Notes on replacements in a four-helix minibinder against a Mor transcription activator domain

The target is a bacterial Mor transcription activator domain-containing protein, possibly one domain of the full chain.

Target sequence: MNWLDDLKPEELPPHYQEMVSIIGLEATMKLAEHFSKQPFYFTGLDELVRKKKEDYIRKNFTGSNHNALARATGYGRRWVYAILSATPDDRQADLFIGKNF

Starting binder sequence: MEEELRLLKENEEKVRKLINVYRRAGEKQKAEQISVLLEIAEMGPPFFEDVKSEMTPEQQESVLRTLQTLAEIFRDLREKEERRSQ

A model of the two together, with the target as the first chain:
Amino acid sequence: MNWLDDLKPEELPPHYQEMVSIIGLEATMKLAEHFSKQPFYFTGLDELVRKKKEDYIRKNFTGSNHNALARATGYGRRWVYAILSATPDDRQADLFIGKNF
Amino acid sequence: MEEELRLLKENEEKVRKLINVYRRAGEKQKAEQISVLLEIAEMGPPFFEDVKSEMTPEQQESVLRTLQTLAEIFRDLREKEERRSQ
Repeated sequence: MNWLDDLKPEELPPHYQEMVSIIGLEATMKLAEHFSKQPFYFTGLDELVRKKKEDYIRKNFTGSNHNALARATGYGRRWVYAILSATPDDRQADLFIGKNF
Repeated sequence: MEEELRLLKENEEKVRKLINVYRRAGEKQKAEQISVLLEIAEMGPPFFEDVKSEMTPEQQESVLRTLQTLAEIFRDLREKEERRSQ
């Protein structure tokens, strides 16, 4: 059954109606169907991506390319400086990142 | 997966709007999944391969399915826009 033909957009939850304004009805319902079929969410992936971005910064630092690294990773310059000042095992010594500035 | 990552990156504005809609609706897990995929897409294919190497098979399957669904959506939207431009 093509339930999209029988669907009344105004009967959708408000956030789905907002999604329709962004990507259209068909795409909204395709995304909703996708998430309904997905049996689990990949928790912890944000932490893995953060770790890999930090590794990227350290691996690609040339001594002066802080702005380029910030742009590439989407991090702020201050955070890039902090990452380059710390080692992966030296978290407590980097109180600058963890302090309320 | 290069094409799928490129499609997300090219449509960053709409992707960020979707993330915000899910967050405001309390759908935090959905918002997080899309947000992480956008971060990966902005870094590019070599970064994706590096992250993927540390994923479980279940995470890889979930990531790939979500990425493919989003890419299909934006591919279809691009094709509709191209027809309107002609």

Every structure and every verdict on binding below comes from computation, not from an experiment.

The first mutant is Glu27Asp + Leu77Ile. Following these replacements, the binder–target complex shows unchanged predicted binding, and the starting design stays the running best. Binder residue 27 sits in the loop between helices 1 and 2, where Glu27 only grazes the target's His15 and Asp27 loses even that. Residue 77, on helix 4, rests on the target's Ile23 as leucine and still does as isoleucine. The likely reason for the tie is that one greasy side chain of the same size stands in for another.

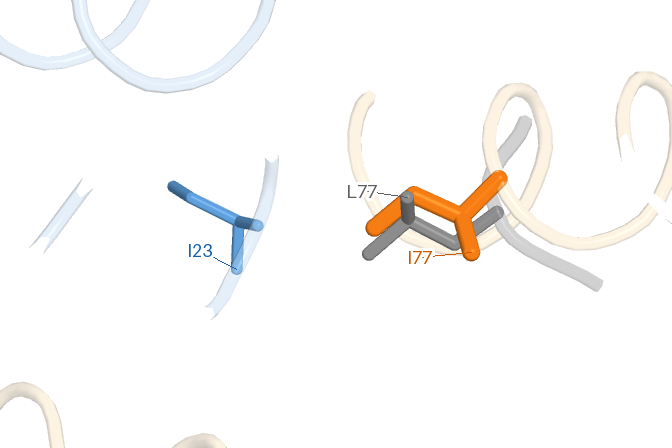
Close-up of Leu77Ile beside the target's Ile23, with the old side chain gray, the new one orange and the target's residues blue. Throughout, dashed lines are the polar contacts of just the one model drawn; the text follows the consensus of the predictions, so the two can differ.

The next mutant is Asp50Glu, on helix 3. In silico, the variant's affinity is on par with the running best, which stays as it was. Asp50 makes a salt bridge with the target's Lys52 and lies against it. Glu50 keeps the negative charge but is modelled only lightly touching that lysine. The contact thins without a predicted cost, so this salt bridge probably contributes little on balance.

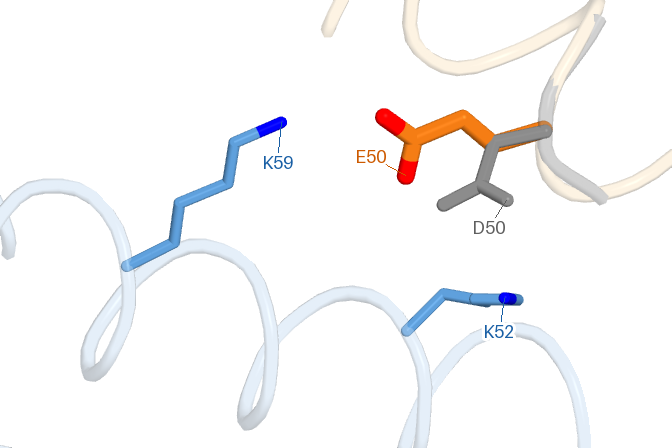
Close-up of Asp50Glu, with the target's Lys52 and Lys59.

Asp50Met goes to the same place. With this replacement, predicted binding comes out about equal to the running best, and the design is not carried forward. Methionine has no charge, so the salt bridge to the target's Lys52 is gone, but its long side chain still lies against that lysine. Contact with the hydrocarbon part of the lysine may make up for the lost charge pairing.

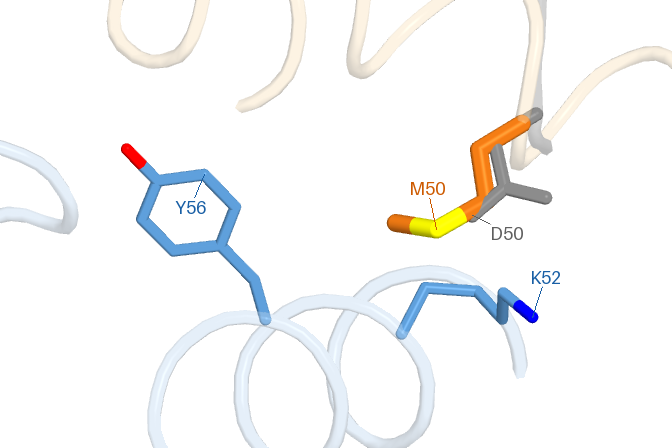
Close-up of Asp50Met, with the target's Lys52 and Tyr56.

Gln29Lys is a change near the start of helix 2. With it, the overall complex seems just as tightly bound in the model, and the running best stands. Gln29 has no lasting contact with the target. Lys29 reaches the target's Phe40, and the binder's Val36 also comes to rest on Phe42. These additions bring no predicted gain, perhaps because a flexible, charged chain at the edge gains little from touching an aromatic ring.

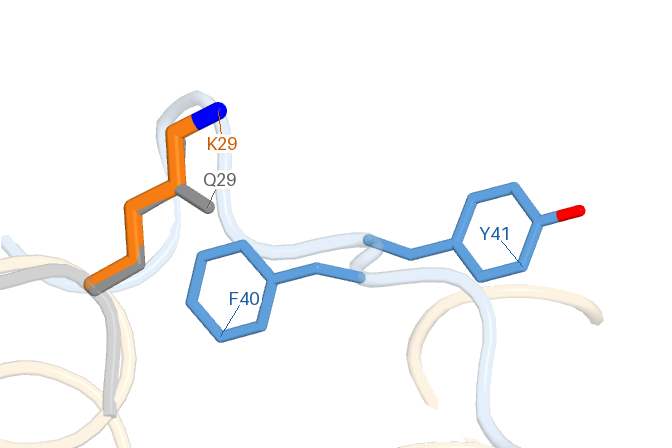
Close-up of Gln29Lys, with the target's Phe40 and Tyr41.

Val51Thr + Ile73Phe changes helix 3 and helix 4 together. For this variant, the predicted binding affinity declines by a wide margin, and the running best is kept. Val51 sits on the target's Leu48 and Lys52, while Ile73 sits on Ala27 and Leu31. The model settles on no reliable placement for the mutant, so its new contacts can't be read. Threonine is more polar than valine and phenylalanine bulkier than isoleucine; either could be at fault, and the pair doesn't say which.

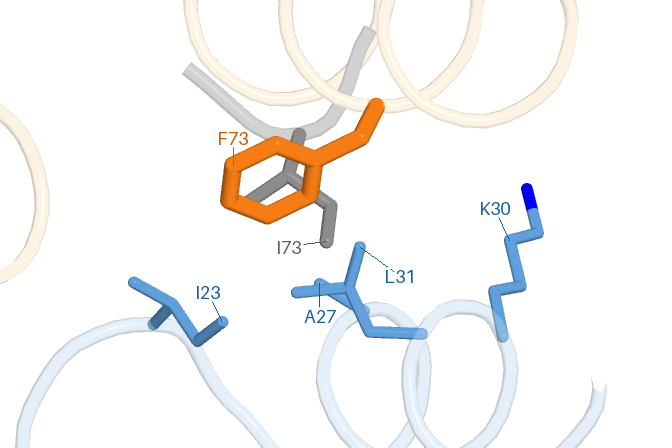
Close-up of Ile73Phe, with the target's Ile23, Ala27, Lys30 and Leu31.

Glu54Ala + Thr69Gln is evaluated for its effect on binding to the target, and the predicted call is neutral; the running best does not change. On helix 3, Glu54 lies on the target's Leu48 and Lys52 and forms a salt bridge with the lysine. Ala54 keeps only the leucine. On helix 4, Thr69 touches Lys30 and His34 and hydrogen-bonds to His34, whereas Gln69 keeps just the packing on His34. The binder's Thr66 also loses its packing there. Several contacts go at no predicted cost, which the contacts alone don't explain.

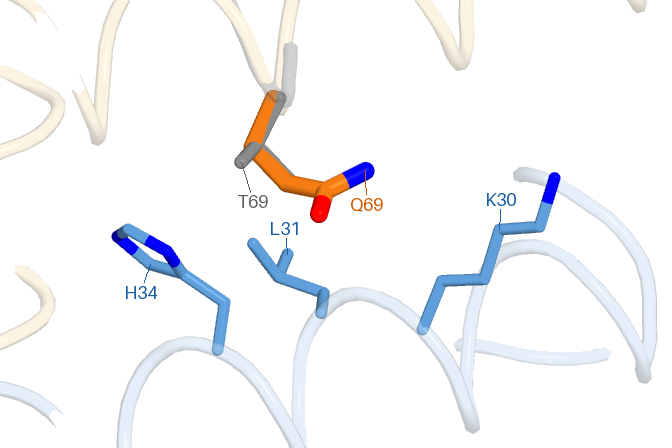
Close-up of Thr69Gln, with the target's Lys30, Leu31 and His34.

Gln29Leu returns to the start of helix 2. Following this replacement, the binder–target complex shows unchanged predicted binding, and the running best remains. Neither glutamine nor leucine holds a steady contact with the target here. With lysine also neutral at this position, the side chain probably sits too far out to matter much.

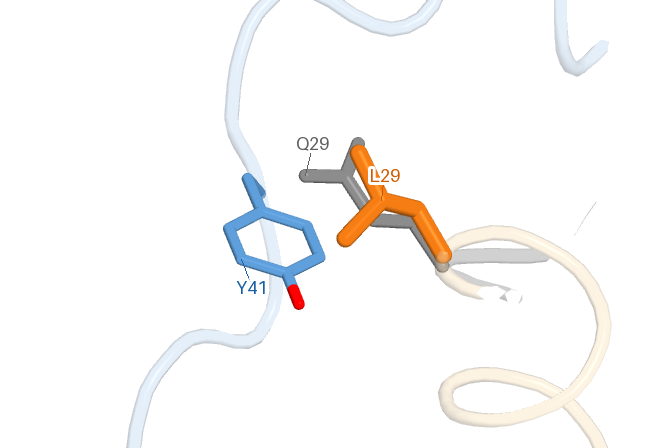
Close-up of Gln29Leu, with the target's Tyr41.

Gln33Phe + Phe47Tyr comes next. In silico, the variant's affinity declines far below the running best, which is retained. Gln33, on helix 2, rests on the target's Phe42. Phe47, on helix 3, covers Val49, Lys52 and Lys53. The mutant has no trustworthy modelled pose, so what the new rings do is unknown. One possibility is that the larger side chain at 33 doesn't fit, another that tyrosine's added hydroxyl is unwelcome at 47; the two are not separated.

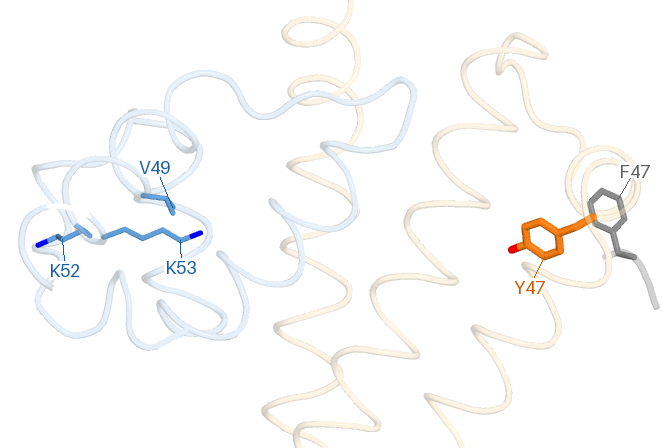
Close-up of Phe47Tyr, with the target's Val49, Lys52 and Lys53.

Ile73His changes one residue on helix 4. With this replacement, predicted binding comes out far weaker than for the running best, which is unchanged. Ile73 packs against the target's Ala27 and Leu31. His73 keeps Ala27, adds Ile23 and hydrogen-bonds to the backbone of Ile23, but gives up Leu31. The binder's Leu18 also loses its hold on Ile22. A polar ring is probably a poor substitute for an aliphatic chain on this greasy surface, and one new hydrogen bond doesn't repay the difference.

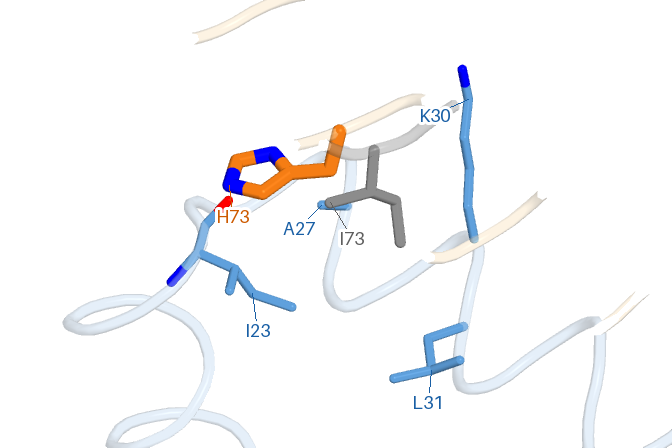
Close-up of Ile73His, with the target's Ile23, Ala27, Lys30 and Leu31.

Glu39Gln is a single change on helix 2. With it, the overall complex seems more tightly bound by prediction, and this design becomes the running best. Glu39 forms a salt bridge with the target's Lys53. Gln39 swaps that for a hydrogen bond to the same lysine and also packs on Lys53 and Val49. Elsewhere, the binder's Val36 reaches Phe42, Gln59 reaches Leu45, and Ser62 hydrogen-bonds to the backbone of Tyr41. Perhaps a neutral amide, easier to strip of water than a carboxylate, sits better beside the greasy valine.

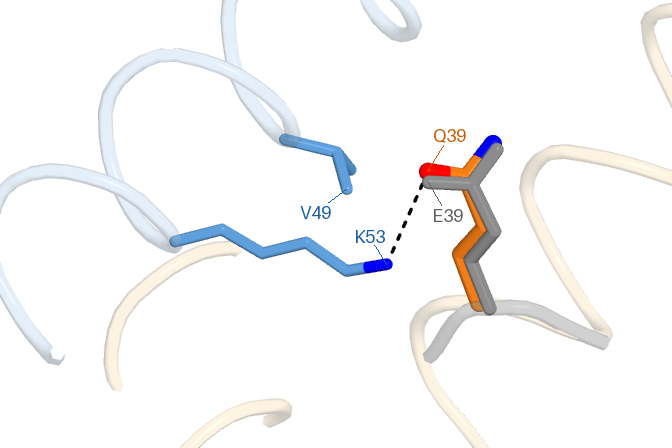
Close-up of Glu39Gln, with the target's Val49 and Lys53.

Glu27Asp is now tried alone, on the design carrying Gln39. For this variant, the predicted binding affinity holds steady, and the running best is not replaced. As before, Glu27 only brushes the target's His15 and Asp27 has no steady contact. The binder's Val36 loses its contact with Phe42, again without visible cost. A loop residue that hardly meets the target likely has little to lose from a shorter side chain of the same charge.

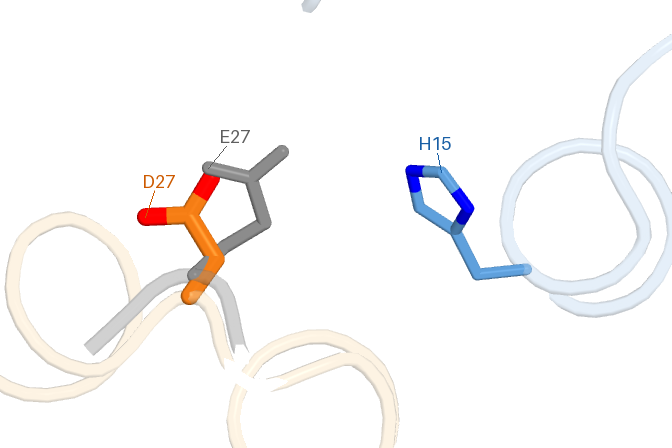
Close-up of Glu27Asp, with the target's His15.

Ile73Lys + Lys80Arg, both on helix 4, is evaluated for its effect on binding to the target, and the predicted call is strongly unfavorable. The Gln39 design stays in place. Ile73 gives up the target's Ala27 and Leu31, and Lys73 rests on Ile23 instead. Lys80 has a salt bridge with the target's Glu26, while Arg80 has no steady contact. The binder's Leu18, Val36 and Glu58 also lose contacts. A charged side chain among greasy neighbors is a plausible cause, but the lost salt bridge may share the blame.

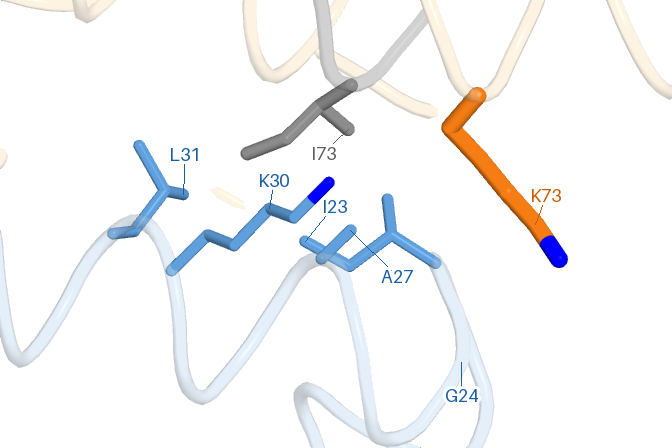
Close-up of Ile73Lys, with the target's Ile23, Gly24, Ala27, Lys30 and Leu31.

Glu54Leu revisits helix 3. Following this replacement, the binder–target complex shows impaired predicted binding, and the running best holds. Leu54 still packs on the target's Leu48 and Lys52, but the salt bridge to Lys52 is lost. At a distance, the binder's Ser62 trades its hydrogen bond to the Tyr41 backbone for one to Gln38, Glu72 no longer packs on Lys30, and Ile73 slips off Leu31. Losing the salt bridge can't be the whole reason, since Ala54 lost it too and came out neutral alongside Thr69Gln. The contacts leave the cause open.

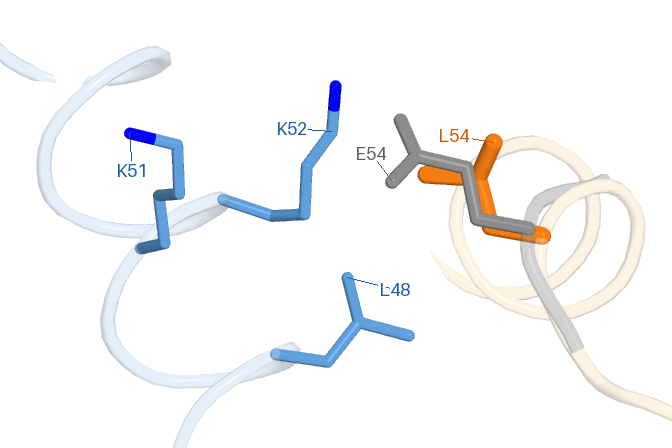
Close-up of Glu54Leu, with the target's Leu48, Lys51 and Lys52.

Gln33Leu + Gln59Glu follows. In silico, the variant's affinity declines relative to the running best, which is kept. On helix 2, Leu33 packs on the target's Phe42 just as Gln33 does. On helix 4, Gln59 packs on Tyr41 and Leu45 and hydrogen-bonds to the backbone of Thr43; Glu59 only grazes Tyr41, Phe42 and Thr43. The thinner contact at 59 suggests that a charged carboxylate replaces the neutral amide poorly, though the pair leaves the share of each edit unsettled.

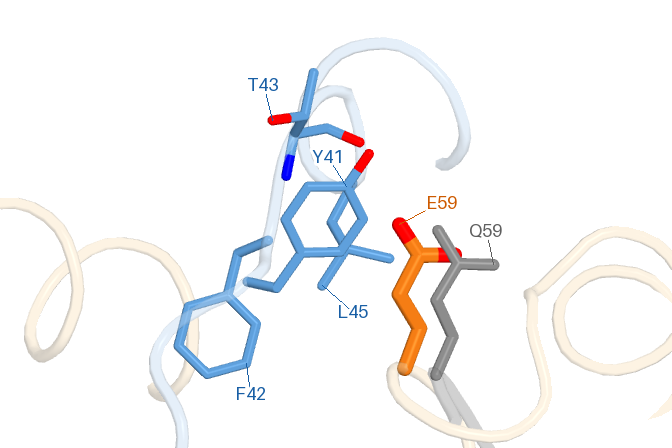
Close-up of Gln59Glu, with the target's Tyr41, Phe42, Thr43 and Leu45.

Val21Pro + Asp50Ser pairs helix 1 with helix 3. With these replacements, predicted binding comes out far weaker than for the running best, which stays put. Val21 packs on the target's His15, Glu18 and Met19, and Asp50 has its salt bridge with Lys52. No dependable pose emerges for the mutant. Proline is known to disrupt helices, so it is the likelier culprit, especially as glutamate and methionine were both tolerated at 50. Serine there has not been tested alone.

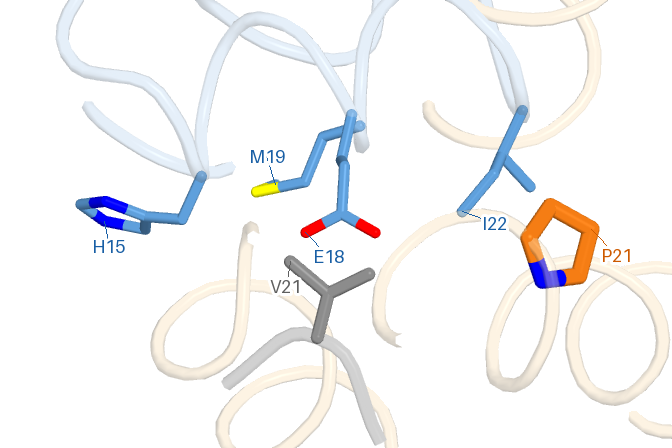
Close-up of Val21Pro, the variant laid onto the earlier design's pose, with the target's His15, Glu18, Met19 and Ile22.

Tyr22Leu + Glu42Leu changes helices 1 and 2. With both, the overall complex seems more tightly bound by prediction, and this design becomes the running best, Gln39 included. Tyr22 packs on the target's Met19, Leu31 and Phe35, while Leu22 only skims His15 and Met19. Glu42 barely meets Ala72, and Leu42 has no steady contact. The binder's Val36 and Leu70 each lose a contact as well, and Glu32 no longer sits close to the like-charged Asp46. That relief may help, but the contacts mostly shrink and don't account for the gain, nor can it be assigned to either leucine.

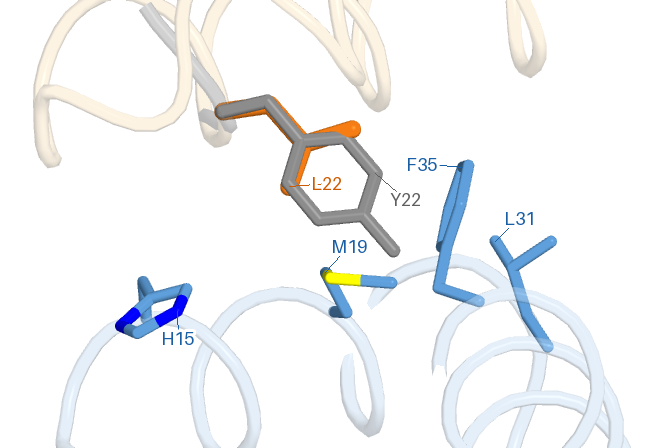
Close-up of Tyr22Leu, with the target's His15, Met19, Leu31 and Phe35.

Arg65Lys is a change on helix 4. For this variant, the predicted binding affinity holds steady, and the running best is unchanged. Arg65 packs on the target's Phe40, and Lys65 does the same. The binder's Val36 and Thr66 both gain contact with Phe42, to no predicted benefit. Both side chains are long and positively charged, which probably explains the tie.

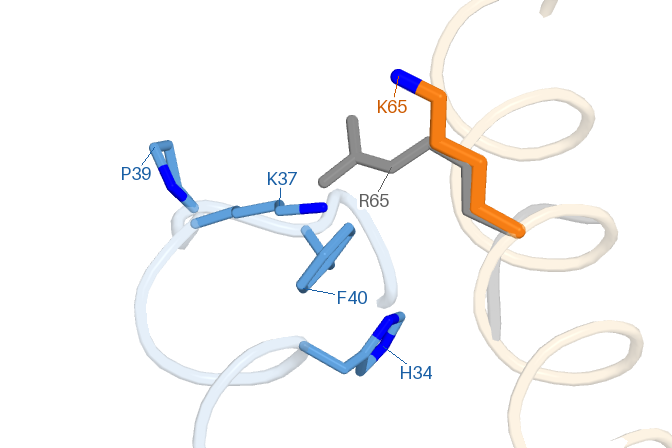
Close-up of Arg65Lys, with the target's His34, Lys37, Pro39 and Phe40.

The overall best design is therefore the start with Tyr22Leu, Glu39Gln and Glu42Leu, and its predicted improvement over the start is large.

Final binder sequence: MEEELRLLKENEEKVRKLINVLRRAGEKQKAEQISVLLQIALMGPPFFEDVKSEMTPEQQESVLRTLQTLAEIFRDLREKEERRSQ

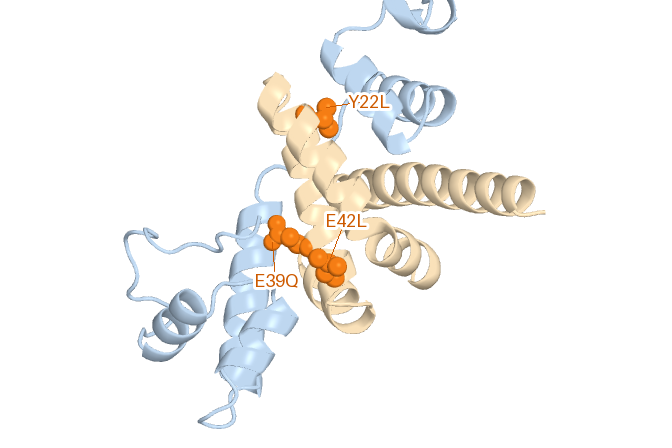
The whole final complex, target pale blue and binder pale orange, with the side chains that differ from the start shown as orange spheres.

What this target wants, as far as the predictions go, is a greasy center with well-chosen polar contacts around it. The binder's Leu18, Ile73 and Leu77 cover the target's Ile22, Ile23, Ala27 and Leu31. Position 73 favors isoleucine: histidine alone is costly, and phenylalanine and lysine fall just as hard, though each had a partner edit. Position 77 seems content with leucine or isoleucine. On helix 2, position 39 favors neutral glutamine over glutamate beside Val49 and Lys53, the clearest single gain. Leucines at 22 and 42 are favored as a pair, with their separate worth unknown.

Near the target's Lys52, position 50 accepts aspartate, glutamate or methionine. Position 54 is better left as glutamate than made leucine; alanine was tolerated there together with Thr69Gln. Around the target's Phe40 to Leu45, glutamines at 33 and 59 are the safer choice, since every change there came in a losing pair, and position 65 takes either arginine or lysine. Positions 27 and 29 matter little. The predictions advise against proline at 21, within helix 1, and against polar or charged side chains at 73. Val51, Phe47 and Lys80 are best kept until their replacements are tried alone.